Nanobody variants against ribosome-binding factor A

The surface covered by this nanobody took in one face of the target's β-sheet, a helix beside it, and a long stretch of the C-terminal helix, where hydrophobic side chains lay among charged ones. The target was ribosome-binding factor A from Gammaproteobacteria. All structures and all changes in binding described here were computed, and none was checked by experiment.

Target sequence: MPKEYARSERVAQMIIRHLAVILRNDVKDPRVSSLTVTDVEVTKDLRQAKVFVTTLSDDQVDIADTMEAVDKANGFLRRALAAVIDMRHCPSLIFSYDNSISEGARMSALIDKALNKRD

Starting nanobody: QVQLVESGGGLVQAGGSLRLSCAASGRTFSIDYMAWFRQAPGKEREFVAAVSWRGSTFYADSVKGRFTISRDNAKNTVFLQMNSLKPEDTAVYYCAAFIVLYLPGGEDLDVYWGQGTQVTVSS

Folding the sequences together gives this model.
Amino acid sequence: MPKEYARSERVAQMIIRHLAVILRNDVKDPRVSSLTVTDVEVTKDLRQAKVFVTTLSDDQVDIADTMEAVDKANGFLRRALAAVIDMRHCPSLIFSYDNSISEGARMSALIDKALNKRD
Amino acid sequence: QVQLVESGGGLVQAGGSLRLSCAASGRTFSIDYMAWFRQAPGKEREFVAAVSWRGSTFYADSVKGRFTISRDNAKNTVFLQMNSLKPEDTAVYYCAAFIVLYLPGGEDLDVYWGQGTQVTVSS
């Protein structure tokens, strides 16, 4: 129990450090290279990592466009990470946009979509 | 694929409290928000509360200060603590899981619903 918890936190910290460098040095798309990694959470089995990203200002960035670009870059980012992380199996990456001033308005839109998809 | 199971509903007198639970299974690591909605007889389903993976909370005005949403990511469970209950809180309460999708036209949503649990508040 304590060993498994400590390992996933350690892997999360390795991913934060290496992804920050990869984004700065290896990515040409400015929408992706300008992102800040704010946190990483790794599953207990070490197979998945949730990567939280943000920009300097939410009000100047099309969040959906940016996150689509990150999703298209996912394979490249994972391969670059795998090349530098000292692990037998590099976790798959799930990118999430980390909180913004606009989160309340975004939540209202998501609530409306959820109610329209209900039968 | 996400499955949701609610529990904790029941009958309570006005001014009382209930705690709802919702356990998620399946693709739980992809969930961006967990939420509670409710539907009273003859009314449309309405939003009650939501919590993000990181713990940001959102409430409908009608429940602010009385209801508290929380989540335990390790157990994939969301809770709704309902205090100072009123007869108008009577409804079927539904748990929902939101997975945000980013598409060329903007954001979209995969939403998963639980079966609902009845809350009845008597005068």

Residues were numbered sequentially along each chain, with no antibody numbering scheme. Each variant was made from the baseline, the best design up to that point, and compared with it. Edits were carried forward only where stated.

1. Phe58→Gly removed a CDR2 ring that lay against target Glu103 and Met107. The binder's hold was predicted to loosen. Gly58 only grazed Met107, and although binder Ser56 moved against Glu103, that probably could not replace the ring's cover over the helix.

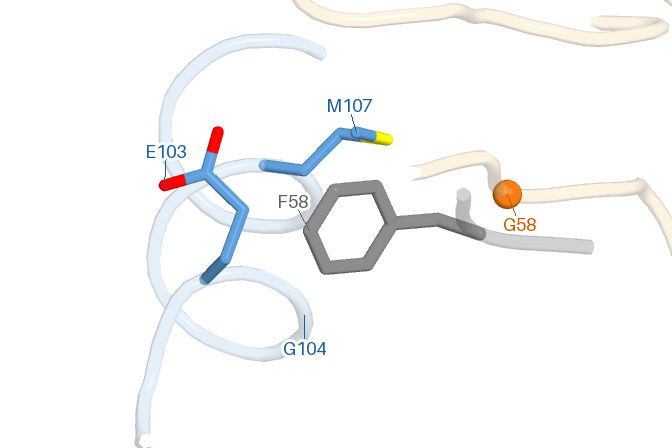
Phe58→Gly beside target Glu103, Gly104 and Met107, with the old side chain gray, the new residue orange and target residues blue. Only one of the repeated predictions is pictured each time, with dashes for its possible hydrogen bonds; the text goes by what most predictions agree on, which may be fewer bonds.

2. Tyr102→Lys replaced a CDR3 residue that contacted target Ala64, Met67 and Glu68 and hydrogen-bonded to Arg106. The short version: likely much worse binding. No reliable bound arrangement emerged. A positive charge was plausibly ill-suited to a partly nonpolar site next to an arginine.

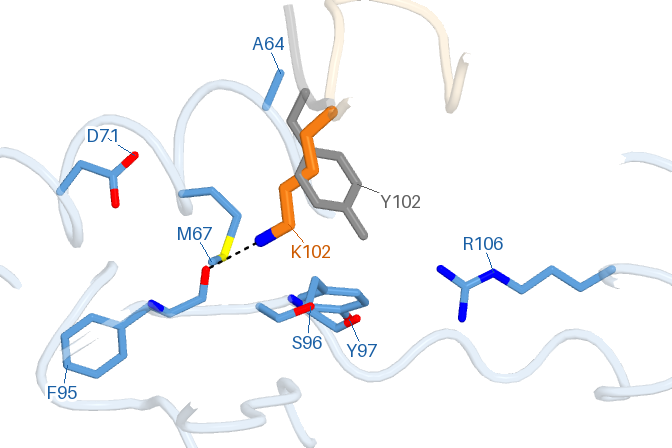
Tyr102→Lys with target Ala64, Met67, Asp71 and Arg106.

3. Arg54→Trp/Asp108→Leu changed two charged residues. Arg54 had touched target Phe52 and formed salt bridges with Asp39 and Asp98, while Asp108 had paired with target Lys117. The computed strength of binding shrank sharply, and the complex could not be modelled with confidence. Neither replacement could form a salt bridge, a likely cost, though their shares could not be separated.

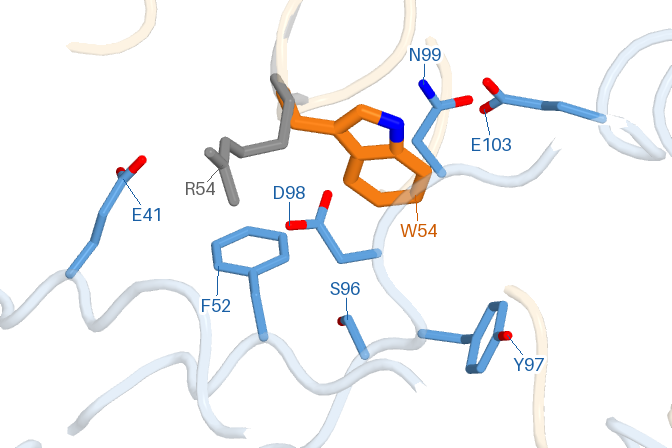
Arg54→Trp, laid onto the earlier pose, with target Glu41, Phe52 and Asp98.

4. Tyr33→Asp/Val111→Ile altered CDR1 and CDR3. Tyr33 had hydrogen-bonded to target Glu103 and rested on Met107 and Leu110; Val111 had touched target Ala114 and Lys117. There was reason to expect much weaker binding. The binder's placement was uncertain. A carboxylate facing Glu103 and nonpolar side chains seemed the likelier problem, but neither edit was tested alone.

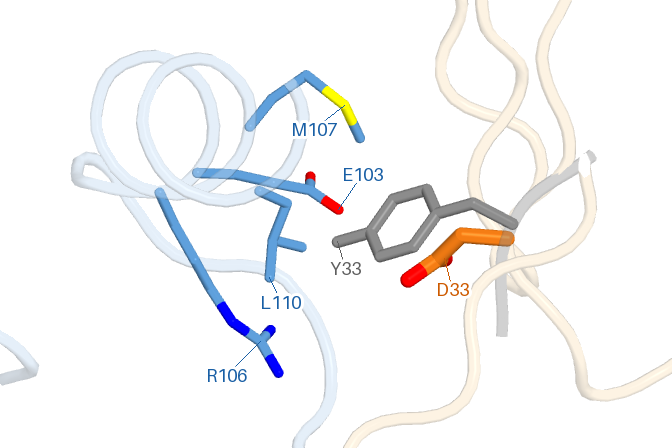
Tyr33→Asp, laid onto the earlier pose, with target Glu103, Met107 and Leu110.

5. Phe58→Ile/Phe98→Lys removed two rings from the target's C-terminal helix, the first from Glu103 and Met107 and the second from Leu110 and Ala114. With these edits, predicted binding weakened greatly, leaving no dependable model of the complex. Burying a lysine against a hydrophobic surface was a plausible cause, as was losing the flat ring at position 58.

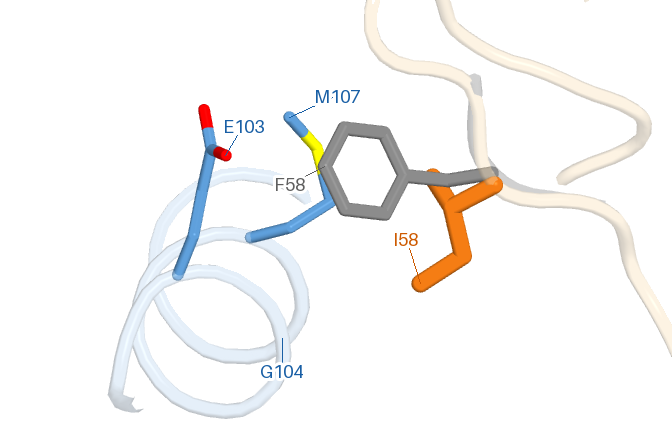
Phe58→Ile, laid onto the earlier pose, with target Glu103, Gly104 and Met107.

6. Tyr33→Phe/Tyr102→Phe deleted the hydroxyls of two tyrosines that had hydrogen-bonded to target Glu103 and Arg106, respectively. The modelled association was disfavored relative to the baseline. Both rings stayed in contact, but both hydrogen bonds disappeared and Phe102 lost target Glu68. At least one hydroxyl therefore appeared useful.

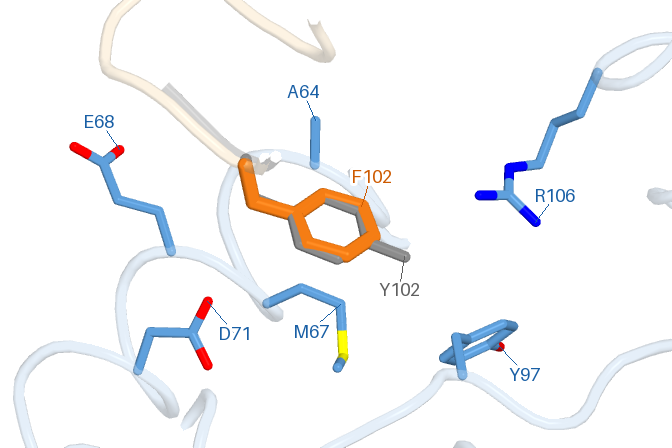
Tyr102→Phe with target Ala64, Met67, Glu68 and Arg106.

7. Pro104→Leu changed a CDR3 residue that leaned on target Glu68. The binder's hold was predicted to stay about the same. The backbones of Leu104 and Gly105 now hydrogen-bonded to Glu68, and binder Glu44 paired with target Arg118. These gains may have been offset by the loss of proline's rigidity.

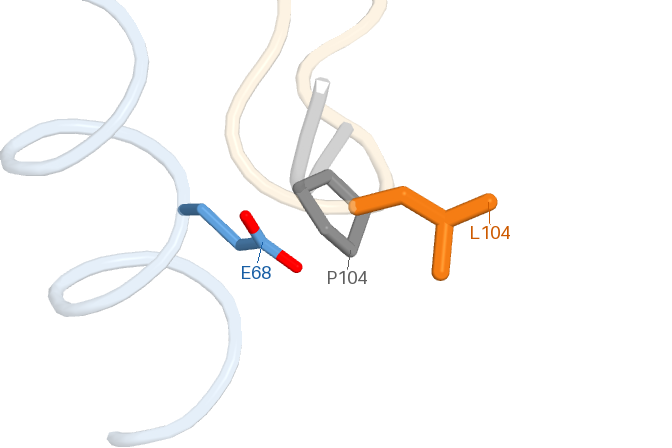
Pro104→Leu beside target Glu68.

8. Ser30→Gln lengthened a CDR1 residue that had only brushed target Lys50 and Ile94. The short version: likely better binding. Gln30 settled against Ile94, and binder Phe58 gained contact with target Gly104. The longer side chain probably filled space over the sheet that serine could not reach. This variant became the baseline.

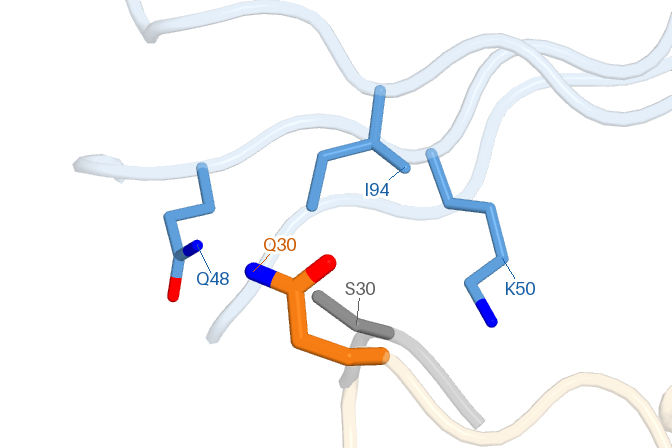
Ser30→Gln with target Gln48, Lys50 and Ile94.

9. Leu103→Tyr enlarged a CDR3 residue in marginal contact with target Glu68. The computed strength of binding persisted. Tyr103 merely skimmed Ala64 and Glu68, and binder Ile31 lost its backbone hydrogen bond to target Lys50. Position 103 seemed too peripheral for a ring to add much.

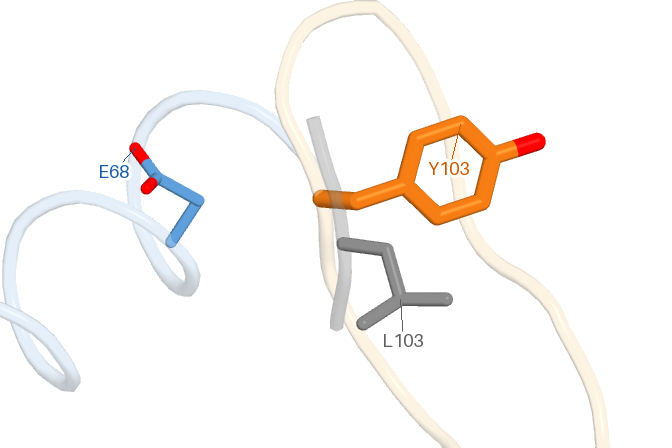
Leu103→Tyr beside target Glu68.

10. Ser56→Asn changed a CDR2 residue that hydrogen-bonded to target Glu103 in this baseline. There was reason to expect neither stronger nor weaker binding. Asn56 kept that bond and also reached target Asn99, while binder Phe58 lost target Gly104. Either small polar residue apparently served, perhaps because an exposed hydrogen bond gains little over one made with water.

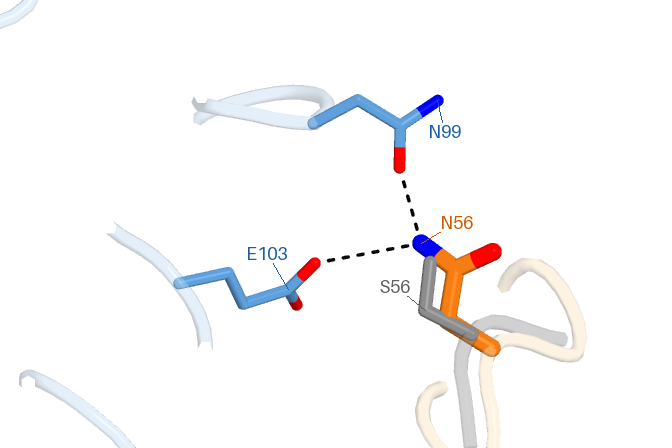
Ser56→Asn with target Asn99 and Glu103.

11. Tyr33→Phe/Val100→Asn changed the tyrosine bonded to target Glu103 and a CDR3 valine; both had touched target Leu110. With this pair, predicted binding weakened greatly. Phe33 lost the hydrogen bond and Leu110, and Asn100 made no lasting contact. Binder Ser56 also lost its bond to Glu103, and binder Glu107 its salt bridge to target Arg106. Variant 6 had carried Phe33 at a smaller cost, which cast suspicion on the polar Asn100 without isolating it.

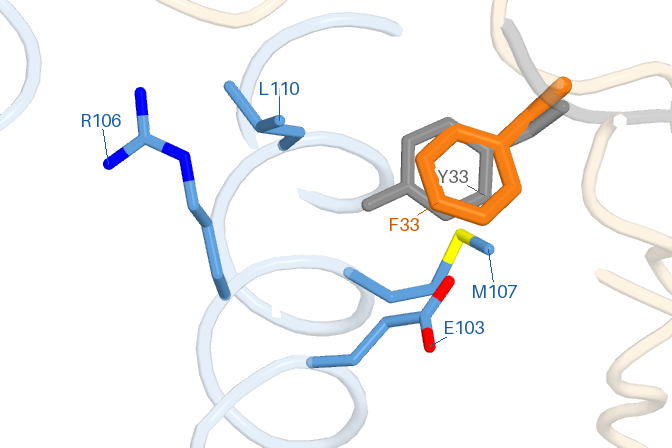
Tyr33→Phe with target Glu103, Met107 and Leu110.

12. Tyr33→Gly/Leu109→Glu removed the ring over target Met107 and Leu110 and replaced a CDR3 leucine that lay along target Leu110, Lys113 and Ala114, its backbone bonded to Lys117. The modelled association was strongly disfavored relative to the baseline, and no convincing bound structure was found. Both edits stripped nonpolar cover from Leu110, which the nearby target lysines probably could not repay by attracting the glutamate.

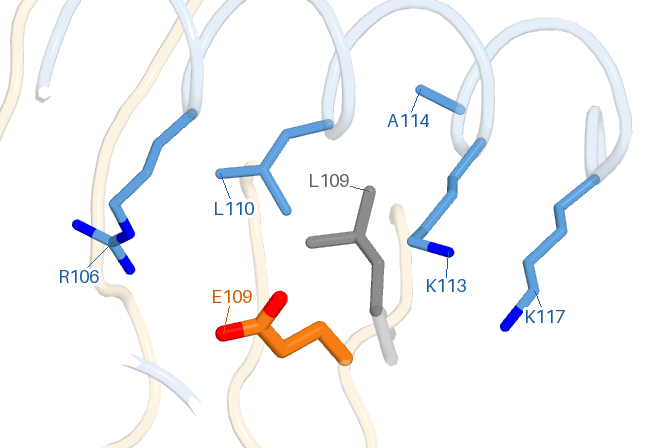
Leu109→Glu, laid onto the earlier pose, with target Leu110, Lys113, Ala114 and Lys117.

13. Phe58→Asp put an acid in place of the ring covering target Glu103, Gly104 and Met107. The binder's hold was predicted to loosen greatly. Asp58 retained only Met107, and binder Tyr102 lost target Ala64. The drop was larger than glycine had caused on the earlier baseline, suggesting that a negative charge near Glu103 added to the cost of losing the ring.

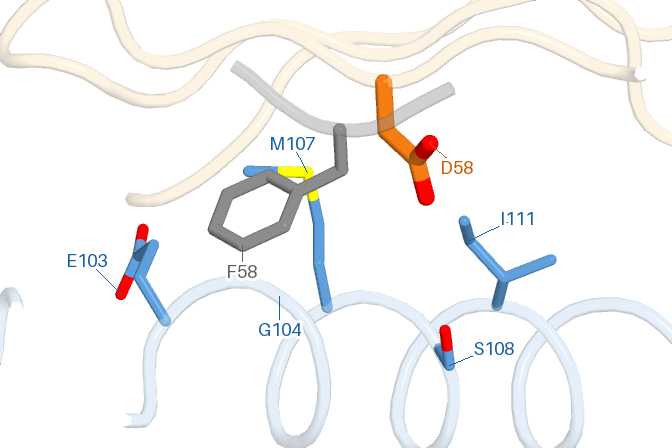
Phe58→Asp with target Glu103, Gly104 and Met107.

14. Tyr33→Asn/Phe58→Tyr changed two aromatic residues that both met target Glu103 and Met107. The short version: likely worse binding. Tyr58 kept those contacts but not Gly104, whereas Asn33 hardly reached Met107 or Leu110. Neither Asn33 nor binder Ser56 hydrogen-bonded to Glu103. The shortened side chain at position 33 was the likelier cause, although the pairing left this open.

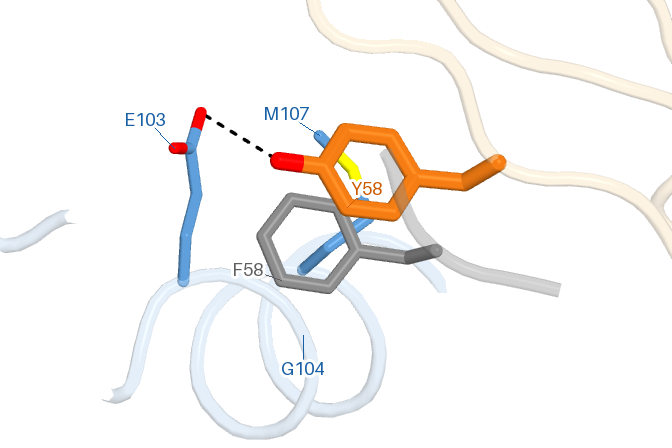
Phe58→Tyr with target Glu103, Gly104 and Met107.

15. Gly106→Thr/Leu109→Val introduced two β-branched residues into CDR3. Gly106 had scarcely met target Ala64, while Leu109 had lain along target Leu110, Lys113 and Ala114. The computed strength of binding grew. Thr106 hydrogen-bonded to Lys113, and Val109 gave up Leu110 but kept its other contacts, including the backbone bond to target Lys117. Binder Phe98 spread onto target Met107 and Ile111, though binder Val100 lost Leu110. A stiffer, better-seated loop was a possible explanation, with neither edit separately creditable. This variant became the baseline.

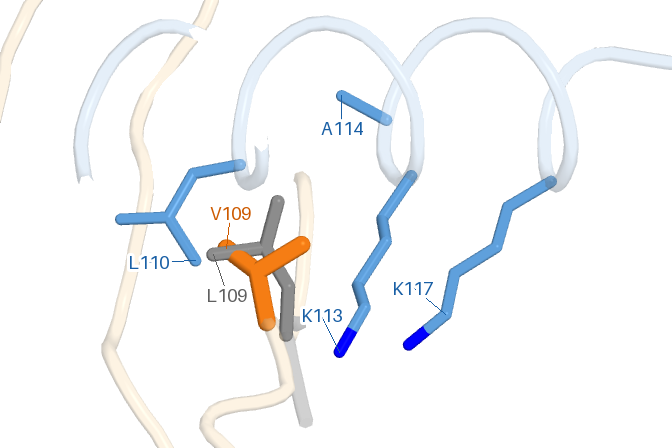
Leu109→Val with target Leu110, Lys113, Ala114 and Lys117.

16. Leu101→Tyr/Gly105→Lys replaced a CDR3 leucine that had no stable target contact and a glycine whose backbone bonded to target Asp65. There was reason to expect essentially unchanged binding. Tyr101 hydrogen-bonded to target Lys117, and Lys105 kept the backbone bond while adding a salt bridge to Asp65 and contact with Val61. However, binder Thr106 and Val109 both let go of target Lys113, so gains and losses may have cancelled.

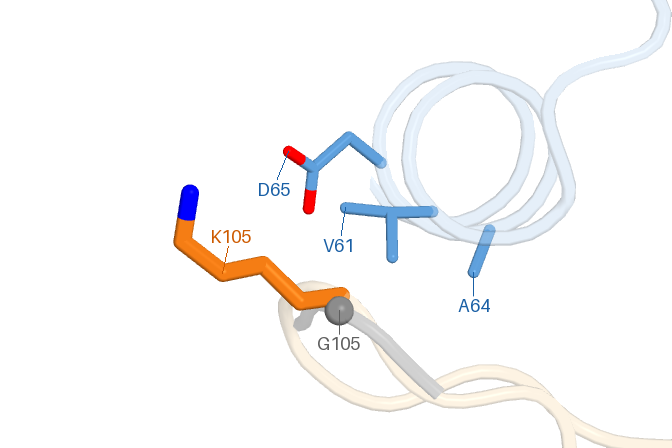
Gly105→Lys with target Val61, Ala64 and Asp65.

17. Leu101→Tyr/Pro104→Arg changed the same unengaged leucine along with the proline against target Glu68. With these edits, predicted binding improved. Tyr101 again bonded to target Lys117, and the backbones of Arg104 and Gly105 bonded to Glu68. Variant 16 had shared the first bond and variant 7 the backbone bonds, without benefit, so the contacts did not fully explain the gain. Arginine's charge may have suited this acidic helix, although it formed no salt bridge. This variant became the baseline.

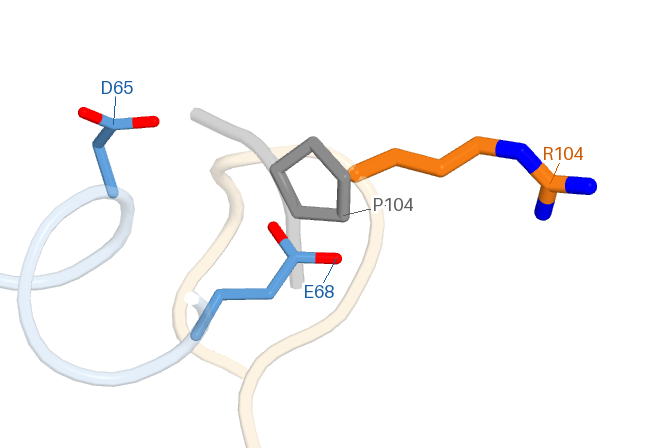
Pro104→Arg with target Asp65 and Glu68.

18. Tyr102→Ala cut back the ring lying on target Ala64, Met67 and Glu68. The modelled association was disfavored relative to the baseline. Ala102 still touched the same residues, presumably over a smaller area. Binder Tyr101 lost its bond to target Lys117, and binder Glu107 left target Leu110, suggesting that the ring also helped to position the loop.

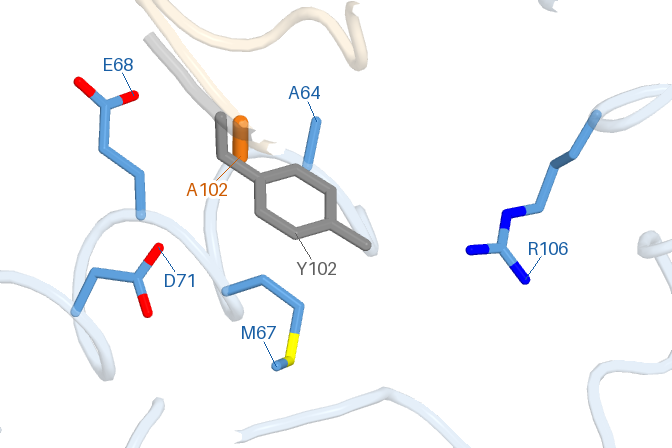
Tyr102→Ala with target Ala64, Met67 and Glu68.

The best design overall was variant 17, which carried Ser30→Gln/Leu101→Tyr/Pro104→Arg/Gly106→Thr/Leu109→Val. It was predicted to bind far better than the starting nanobody, and its interface was modelled with confidence.

Final nanobody: QVQLVESGGGLVQAGGSLRLSCAASGRTFQIDYMAWFRQAPGKEREFVAAVSWRGSTFYADSVKGRFTISRDNAKNTVFLQMNSLKPEDTAVYYCAAFIVYYLRGTEDVDVYWGQGTQVTVSS

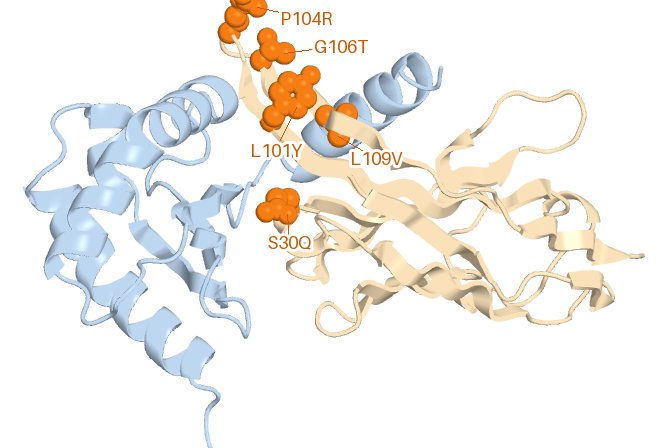
The final complex, with the target pale blue, the binder pale orange and the side chains that differ from the start as orange spheres.

The predictions favored a binder that covered the nonpolar stripe of the target's C-terminal helix, formed by Met107, Leu110, Ile111, Ala114 and Leu115. Binder Tyr33, Phe58, Phe98 and Val109 supplied much of that cover, alongside the untested framework residues Phe37 and Phe47. Phenylalanine fared best at position 58, and tyrosine at position 33, where it also bonded to target Glu103. On the neighboring helix, the models preferred binder Tyr102 against target Ala64 and Met67.

Around this core, they favored keeping binder Arg54 opposite target Asp39 and Asp98, and binder Asp108 opposite target Lys117, although these were only tested together. Binder Gln30 helped by reaching target Ile94, beside the sheet contacts of binder Phe29 and Trp53. The remaining gains came in CDR3, from Thr106 with Val109 and from Tyr101 with Arg104, while binder positions 56 and 103 tolerated the edits tried. The predictions argued against shrinking the contacting rings, placing acids near target Glu103, or setting charged and polar side chains on the hydrophobic stripe.